A nanobody against a Streptomyces killer toxin-like beta/gamma crystallin protein

A surface that mixes exposed aromatic and aliphatic side chains with carboxylates and open backbone poses a double problem. A binder has to cover the greasy parts while replacing the hydrogen bonds that the polar parts would otherwise make with water. Here that surface belongs to a Streptomyces killer toxin-like beta/gamma crystallin domain-containing protein from an unclassified Amycolatopsis, and the binder is a 120-residue nanobody. All structures and outcomes below are computed predictions, untested by experiment.

The target sequence: MSIVIPVGVAEATDIVPCAGRDDFLNITVHPINDSSYEQCFANAGVHSVYNKWGNGGAMWLDKFWTGNNRVQWYGDGRWQPENPVDKWVLFSFPGHPGGVRIEQIRIL

The starting nanobody: QVKLQQSGGGLVQPGGSLRLSCAASESISYGTAMGWYRQAPGNQRELVATIGFRGYPNYADSVKGRFTISRDNAKNTVYLQMNNLEPGDTAVYYCNLKLGATDGDPPDYWGQGTQVTVSS

Predicted starting complex, target first:
């Protein structure tokens, strides 16, 4: 499945080391049949979430911490939640133990 | 429902120190964020400091190096140590607790507020 990405969007250089900081957006994600890992973002914009192995497989969002950011994720064909998640929130998916589908995450 | 009880405000001379405390009525879990906000008359409530799910402190630029936030999960309490106080720090200080979310924004809980006055 090809993901249509606008020109100049979602470059891997937007990822920052988490470094134990709580002011960054911190997402916990996993590819299918693999261990979860953390990835952090500091800048406004749309960021692609893809398998760091380069296999093009689906990515699953387990939880995220918004830090100093307002956040939406794109999965299952829509940006969600409709009303962005506020700063300083840990958002989780207890009804989805395997996480939810994610393709992109947005800092507003 | 969570109640937040604040203590520790008062009147202090410039350069002085105060320590604010905020005790939660229920256990503070790993997934919660706590913080301190302040509001001077005629102004909007502004962030002073937060301490997030990993315990890393974050500060407004105006207080960096002077204020220290900390939490004691065994006592369900967050603290704000305020050093080198300036007249511009005069405000009502509010403790905030934000629970983790699973659907939409989580409820905020606020302490009752405590007055801090910095004047000679």
């Amino acid at each position: 499945m090809s993901i249509v990405i606008p020109v100049g969007v979602a470059e891997a250089t937007d990822i920052v080391p988490c470094a134990g900081r709580d002011d960054f957006l911190n997402i916990t994600v996993h590819p299918i049949n693999d261990s979860s890992y953390e990835q952090c973002f500091a800048n406004a914009g749309v960021h692609s979430v893809y398998n760091k192995w380069g296999n093009g497989g689906a990515m699953w969002l387990d939880k995220f911490w918004t830090g100093n950011n307002r956040v939406q994720w794109y999965g299952d064909g829509r940006w969600q939640p409709e009303n962005p998640v506020d700063k300083w929130v840990l958002f989780s998916f207890p009804g989805h133990p395997g996480g939810v589908r994610i393709e992109q995450i947005r800092i507003l | 429902q969570v109640k937040l009880q604040q203590s520790g405000g008062g009147l202090v001379q410039p350069g002085g120190s105060l320590r604010l405390s905020c005790a939660a009525s229920e256990s503070i879990s790993y997934g919660t964020a706590m913080g301190w906000y302040r509001q001077a008359p005629g102004n909007q409530r502004e962030l002073v400091a937060t301490i997030g799910f990993r315990g890393y402190p974050n500060y407004a630029d105006s207080v960096k190096g002077r204020f220290t936030i900390s939490r004691d999960n065994a006592k369900n309490t967050v603290y704000l140590q305020m050093n080198n106080l300036e007249p511009g720090d005069t405000a009502v200080y509010y403790c905030n607790l934000k629970l983790g979310a699973t659907d939409g924004d989580p409820p905020d809980y606020w302490g009752q507020g405590t007055q801090v006055t910095v004047s000679s």

Numbering runs sequentially along each chain and follows no antibody scheme. In the starting model, the nanobody's CDR2 offers backbone hydrogen bonds from Arg54, Gly55 and Tyr56 to Asp22 in a target loop, and Arg54 forms a salt bridge with target Glu38. Binder Ala33, Thr50, Phe53 and Asn58 between them cover the target's Trp65 and Trp88. In CDR3, Lys98 pairs with target Asp86, and the Ala101 backbone bonds to that of target Leu90 and Ser92. Each mutant is made from the best design so far, the reference, and compared with it.

With histidine in place of Tyr56 in CDR2, the target is predicted to be engaged less well than by the starting reference. The tyrosine lies against target Arg21 and Asp22, and a smaller, more polar ring may cover them poorly. The mutant cannot be placed reliably on the target, however, so there are no new contacts to check that against.

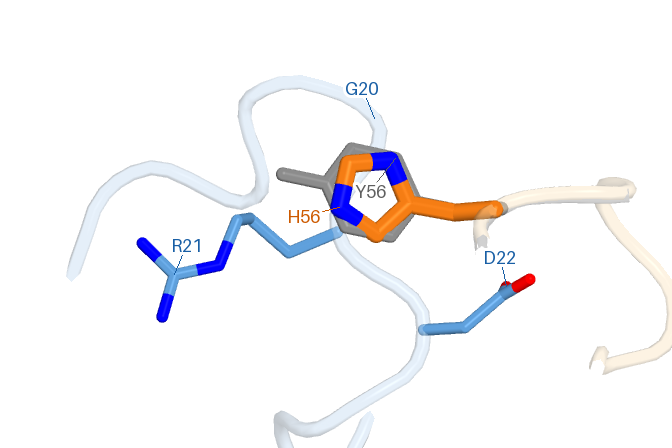
Histidine in place of Tyr56 near target Gly20, Arg21 and Asp22, with the old side chain gray, the new one orange and target residues blue. Each close-up shows one of several predicted models, with close polar atoms joined by dashes; only those that persist from model to model count as bonds in the text.

After tyrosine goes in place of Gly31 and methionine in place of Ala33 in CDR1, along with leucine in place of Arg54 in CDR2, the binder is expected to lose affinity relative to the reference. Gly31 only grazes target Leu90, but Ala33 sits against target Trp65 and Trp88, where methionine may not fit, and leucine cannot reproduce the salt bridge to target Glu38. No dependable binding mode emerges, and the blame cannot be assigned to one change.

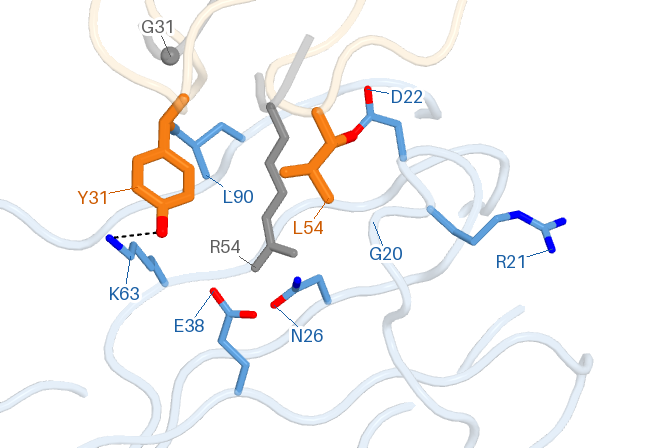
Leucine in place of Arg54 and tyrosine in place of Gly31, with target residues including Asp22, Glu38 and Leu90.

With arginine in place of Tyr56, the binder is predicted to bind more loosely. A positive charge looks reasonable beside target Asp22, but the tyrosine also rests on target Arg21, which could repel an incoming arginine. That remains a guess, since the modelled arrangement is uncertain. The starting design stays the reference.

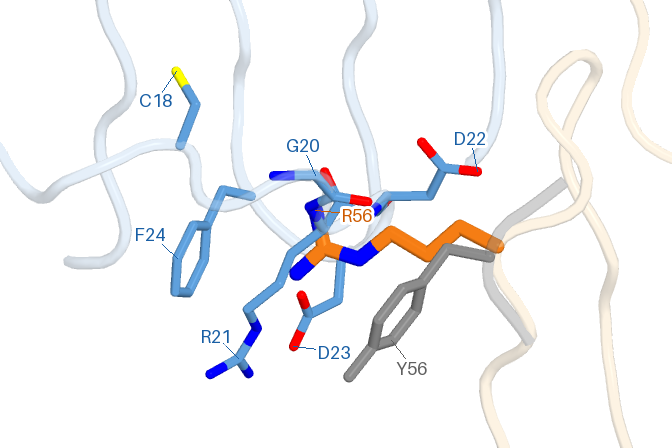
Arginine in place of Tyr56, laid onto the earlier design's pose among target residues including Arg21, Asp22 and Asp23.

The short version for glutamate in place of Gly100 in CDR3: much better predicted binding. The glycine hardly reaches target Leu90, whereas glutamate lies along target Leu90 and Ser92 and hydrogen bonds to the serine. Its methylenes seem to suit the leucine and its carboxylate the polar neighbour. The salt bridge from binder Lys98 to target Asp86 disappears, apparently at an affordable cost. This mutant becomes the reference.

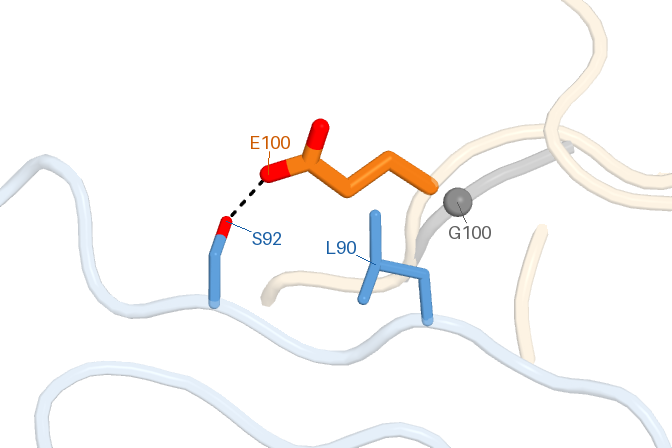
Glutamate in place of Gly100, with target Leu90 and Ser92.

Proline in place of Phe53 in CDR2, together with lysine in place of Glu100, is predicted to impair binding severely. The proline still meets target Trp65 and also touches Asp22, but it lacks an aromatic face and restricts the backbone. The lysine keeps target Leu90 and lets go of Ser92, hydrogen bond included. Either change could be costly, and neither is kept.

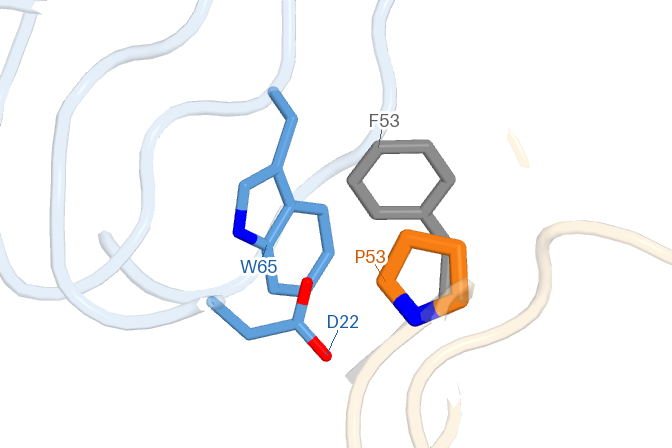
Proline in place of Phe53, with target Asp22 and Trp65.

There is reason to expect that isoleucine in place of Gly55 in CDR2 makes binding far weaker. The glycine's backbone hydrogen bond to target Asp22 goes, and the isoleucine finds no lasting contact of its own. A side chain branched at its beta carbon may resist the backbone shape that this loop needs.

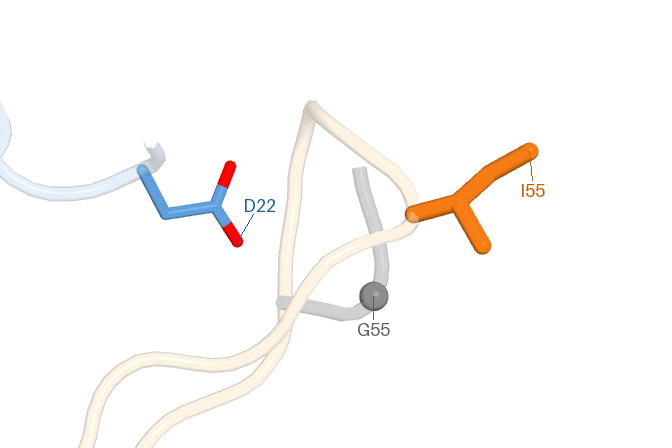
Isoleucine in place of Gly55, with target Asp22.

With tryptophan in place of Phe53, histidine in place of Tyr56 and, in CDR3, glutamate in place of Asp108, the modelled binder engages the target better than the reference does. The larger indole keeps target Trp65 and extends to Lys63 and Leu90. His56 holds on to target Asp22 but not Arg21, and position 108 has no persistent contact before or after. Binder Arg54 and Gly55 meanwhile lose their hold on Asp22. The wider aromatic cover is a tempting explanation, but this mutant does not isolate it. All three changes enter the new reference, including a histidine that was unfavorable alone in the starting design.

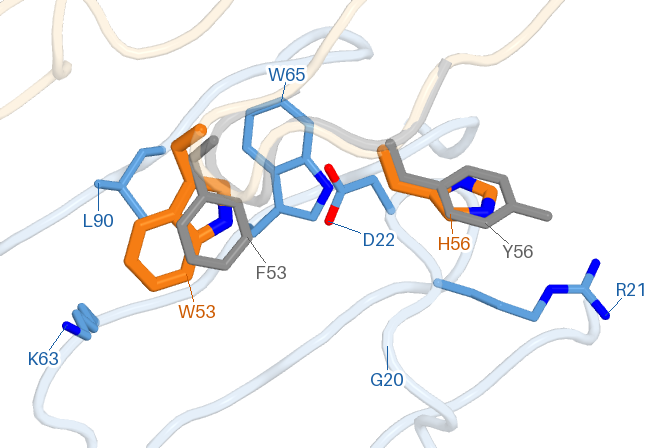
Tryptophan in place of Phe53 and histidine in place of Tyr56, with target residues including Asp22, Lys63, Trp65 and Leu90.

After tyrosine goes in place of Gly31 in CDR1 and arginine in place of Leu99 in CDR3, the binder shows a computed gain in affinity over the reference. Neither position touches the target consistently, before or after. The difference appears in CDR2, where the backbones of Gly52, Arg54 and Gly55 now bond to target Asp22. An indirect effect on loop conformation is plausible, although the contacts do not reveal how it arises or from which change. Both are carried forward in the new reference.

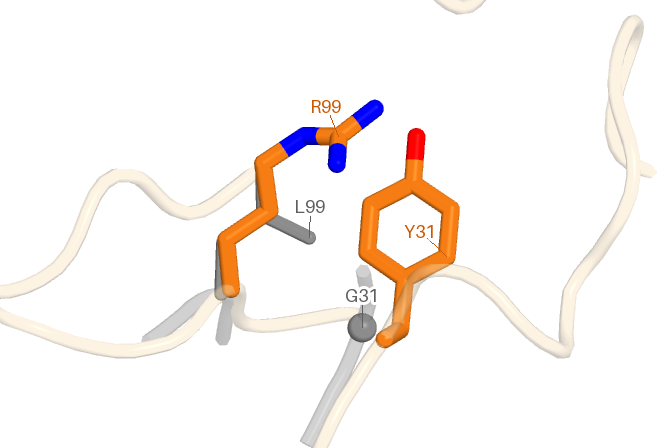
Tyrosine in place of Gly31 and arginine in place of Leu99, with no target residue close enough to draw.

With serine in place of Thr32 in CDR1, the binder is expected to bind much as before. Both side chains rest on target Leu90, so the threonine's methyl group seems dispensable. A hydrogen bond that the reference makes from Lys98 to the backbone of target Lys87 drops out without evident penalty. The reference keeps its threonine.

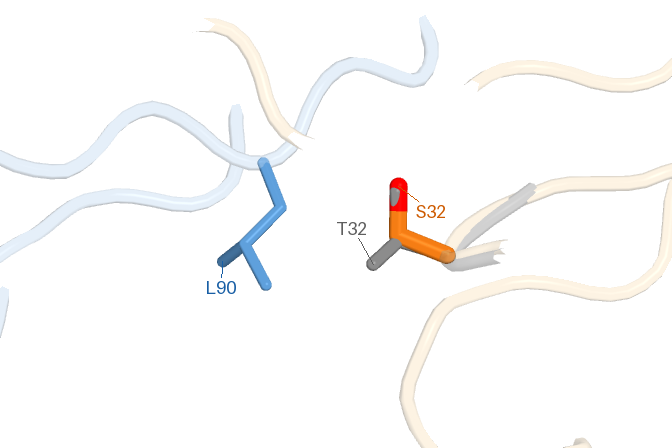
Serine in place of Thr32, with target Leu90.

For arginine in place of Asn58 in CDR2 and arginine in place of Lys98 in CDR3, the prediction in brief is much worse binding. Arg58 still lies against target Trp88, while Arg98 bonds to the target backbone at Trp88 instead of Lys87. Around them, binder Thr50 and framework Leu47 come off Trp88, and Ala33 comes off target Trp65. One or both bulky guanidinium groups may be propping the nanobody away from the tryptophans.

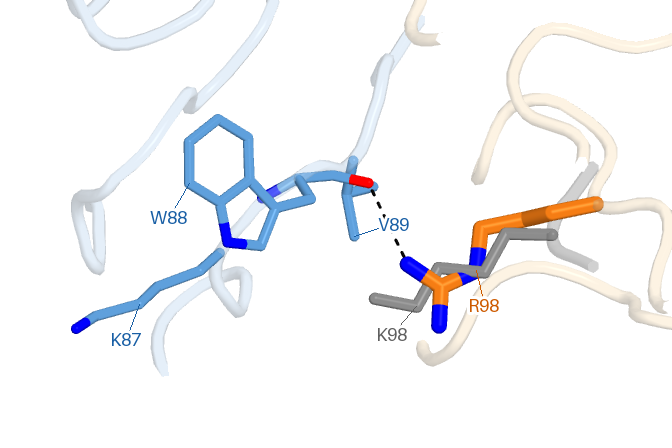
Arginine in place of Lys98, with target Lys87, Trp88 and Val89.

Phenylalanine in place of Lys98 with methionine in place of Ala101, both in CDR3, is predicted to harm binding greatly. In the reference, the lysine bonds to the backbone of target Lys87, and the alanine sits against target Phe91 while pairing with the backbone on either side. Phenylalanine cannot supply the lysine's bond, and methionine may crowd that close pairing. The mutant settles into no convincing position, so both ideas are conjecture.

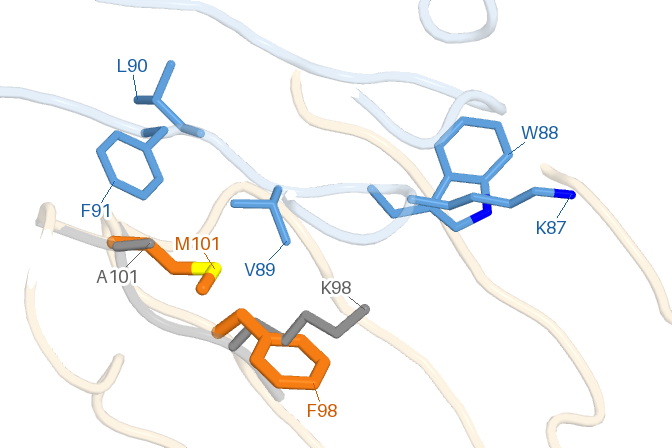
Methionine in place of Ala101 and phenylalanine in place of Lys98, with target residues Lys87 through Phe91.

There is reason to expect that phenylalanine in place of Trp53, a return to the starting residue, makes binding neither stronger nor weaker. The smaller ring keeps target Trp65 and Leu90 and gives up Asn26 and Lys63. Binder Arg54 and His56 pick up target Gly20 and Arg21 respectively, while Lys98 loses its bond to the target backbone. The indole's extra reach thus looks optional here, which cautions against crediting it with the earlier gain. Trp53 stays in the reference.

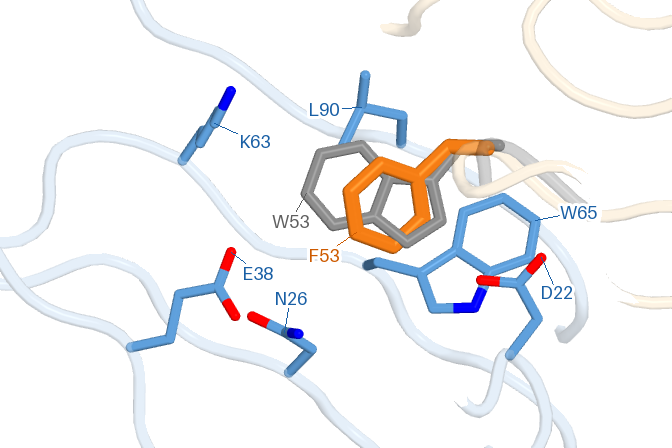
Phenylalanine in place of Trp53, with target residues including Asn26, Lys63, Trp65 and Leu90.

With lysine in place of Glu100, this time alone, the target is predicted to be engaged less well than by the reference. Lysine still lies along target Leu90 and Ser92 but makes no hydrogen bond to the serine. Bonds from binder Gly52 and Gly55 to target Asp22, and from Lys98 to target Lys87, also go. Since the packing survives, the carboxylate seems to matter beyond the length of the side chain.

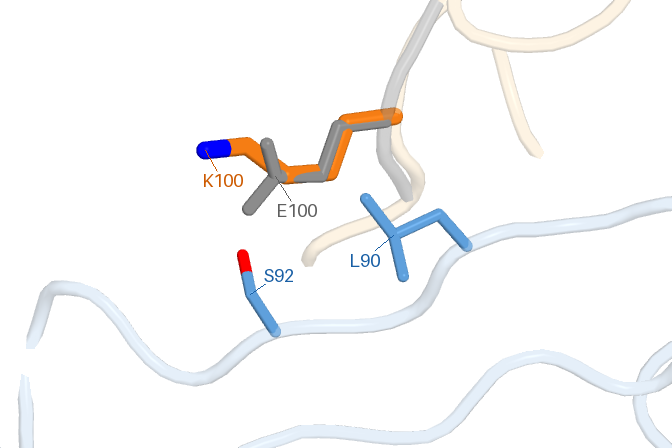
Lysine in place of Glu100, with target Leu90 and Ser92.

After arginine goes in place of Gly55, the binder's computed affinity is about level with the reference, which is retained. The backbone bond to target Asp22 persists and the side chain adds no contact, so glycine is evidently not essential here.

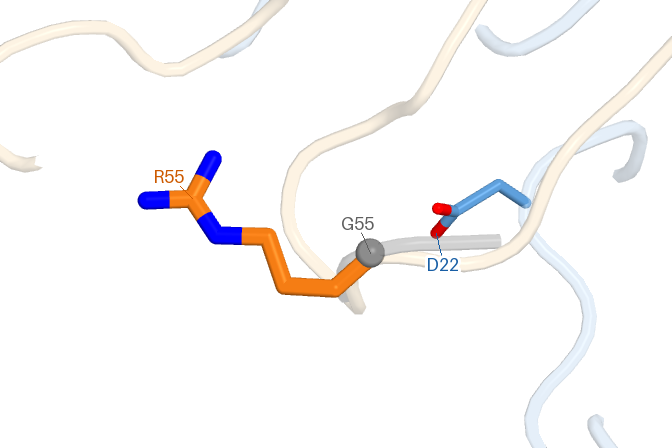
Arginine in place of Gly55, with target Asp22.

With aspartate in place of Gly55, the binder is predicted to bind about as before, and the reference again stands. The same backbone bond to target Asp22 survives despite the like charge. Tolerance of both charges suggests that isoleucine's trouble lies in its branching or its greasiness, though it was tried in an earlier reference.

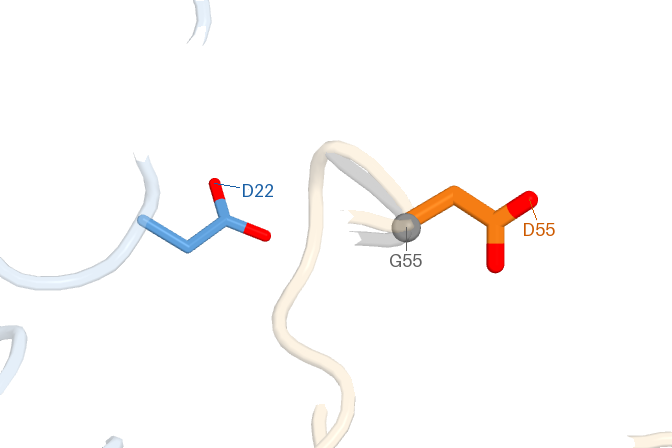
Aspartate in place of Gly55, with target Asp22.

The short version for histidine in place of Gly52 and valine in place of Asn58, both in CDR2: far worse predicted binding. His52 presses against target Asp22 and Trp65, Val58 touches Asp22 as well as Trp88, and binder His56 gains a hydrogen bond to Asp22. Yet the backbone bonds to that aspartate from positions 52, 54 and 55 vanish, and Trp53 leaves target Lys63. Added bulk may be displacing the carboxylate from its backbone cradle, although the two changes cannot be separated.

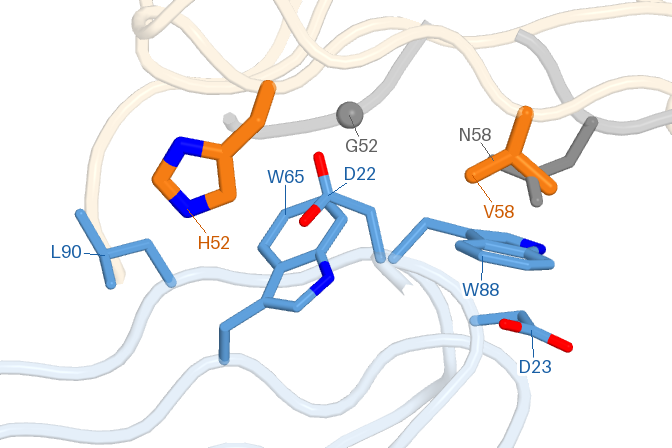
Valine in place of Asn58 and histidine in place of Gly52, with target residues including Asp22, Trp65 and Trp88.

The best design overall is therefore the reference carrying Tyr31, Trp53, His56, Arg99, Glu100 and Glu108. It is predicted to bind far better than the start, and its interface is modelled with confidence.

Its sequence: QVKLQQSGGGLVQPGGSLRLSCAASESISYYTAMGWYRQAPGNQRELVATIGWRGHPNYADSVKGRFTISRDNAKNTVYLQMNNLEPGDTAVYYCNLKREATDGDPPEYWGQGTQVTVSS

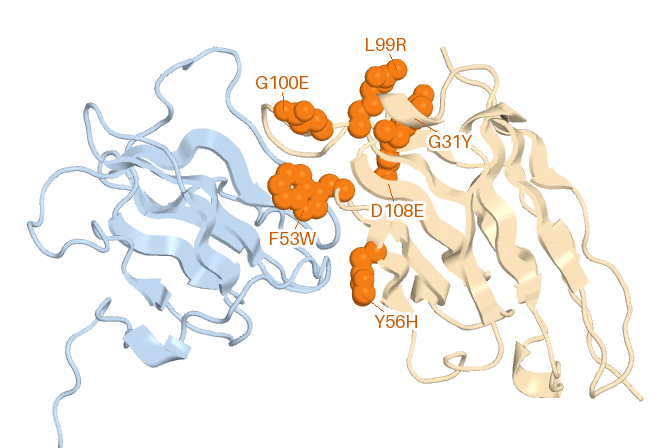
The whole final complex, with the target pale blue, the binder pale orange and side chains that differ from the start as orange spheres.

The predictions favor a binder whose CDR3 follows the target from Lys87 to Pro94. Glutamate at binder position 100 is the clearest single gain, covering target Leu90 and bonding to Ser92, and both glycine and lysine fare worse. Beside it, a small Ala101 pairs with the target backbone, while Thr102 and Pro106 rest on target Pro94 and Val89. In CDR2, they favor a loop that presents its backbone to target Asp22, with glycine at 52, Arg54 reaching target Glu38, and either phenylalanine or tryptophan at 53 over target Trp65. Binder Ala33, Leu47, Thr50 and Asn58 complete the cover of the target tryptophans. Tyr31 and Arg99 help as a pair without steady contact.

Binder position 32 accepts serine, and 55 accepts either charge. The predictions argue against isoleucine at 55 and arginine at 56, and support histidine at 56 only in the company of other changes. Proline at 53, leucine at 54, replacement of Asn58 or Lys98, and extra bulk at 33, 52 or 101 also look best avoided, though each was seen only in combination.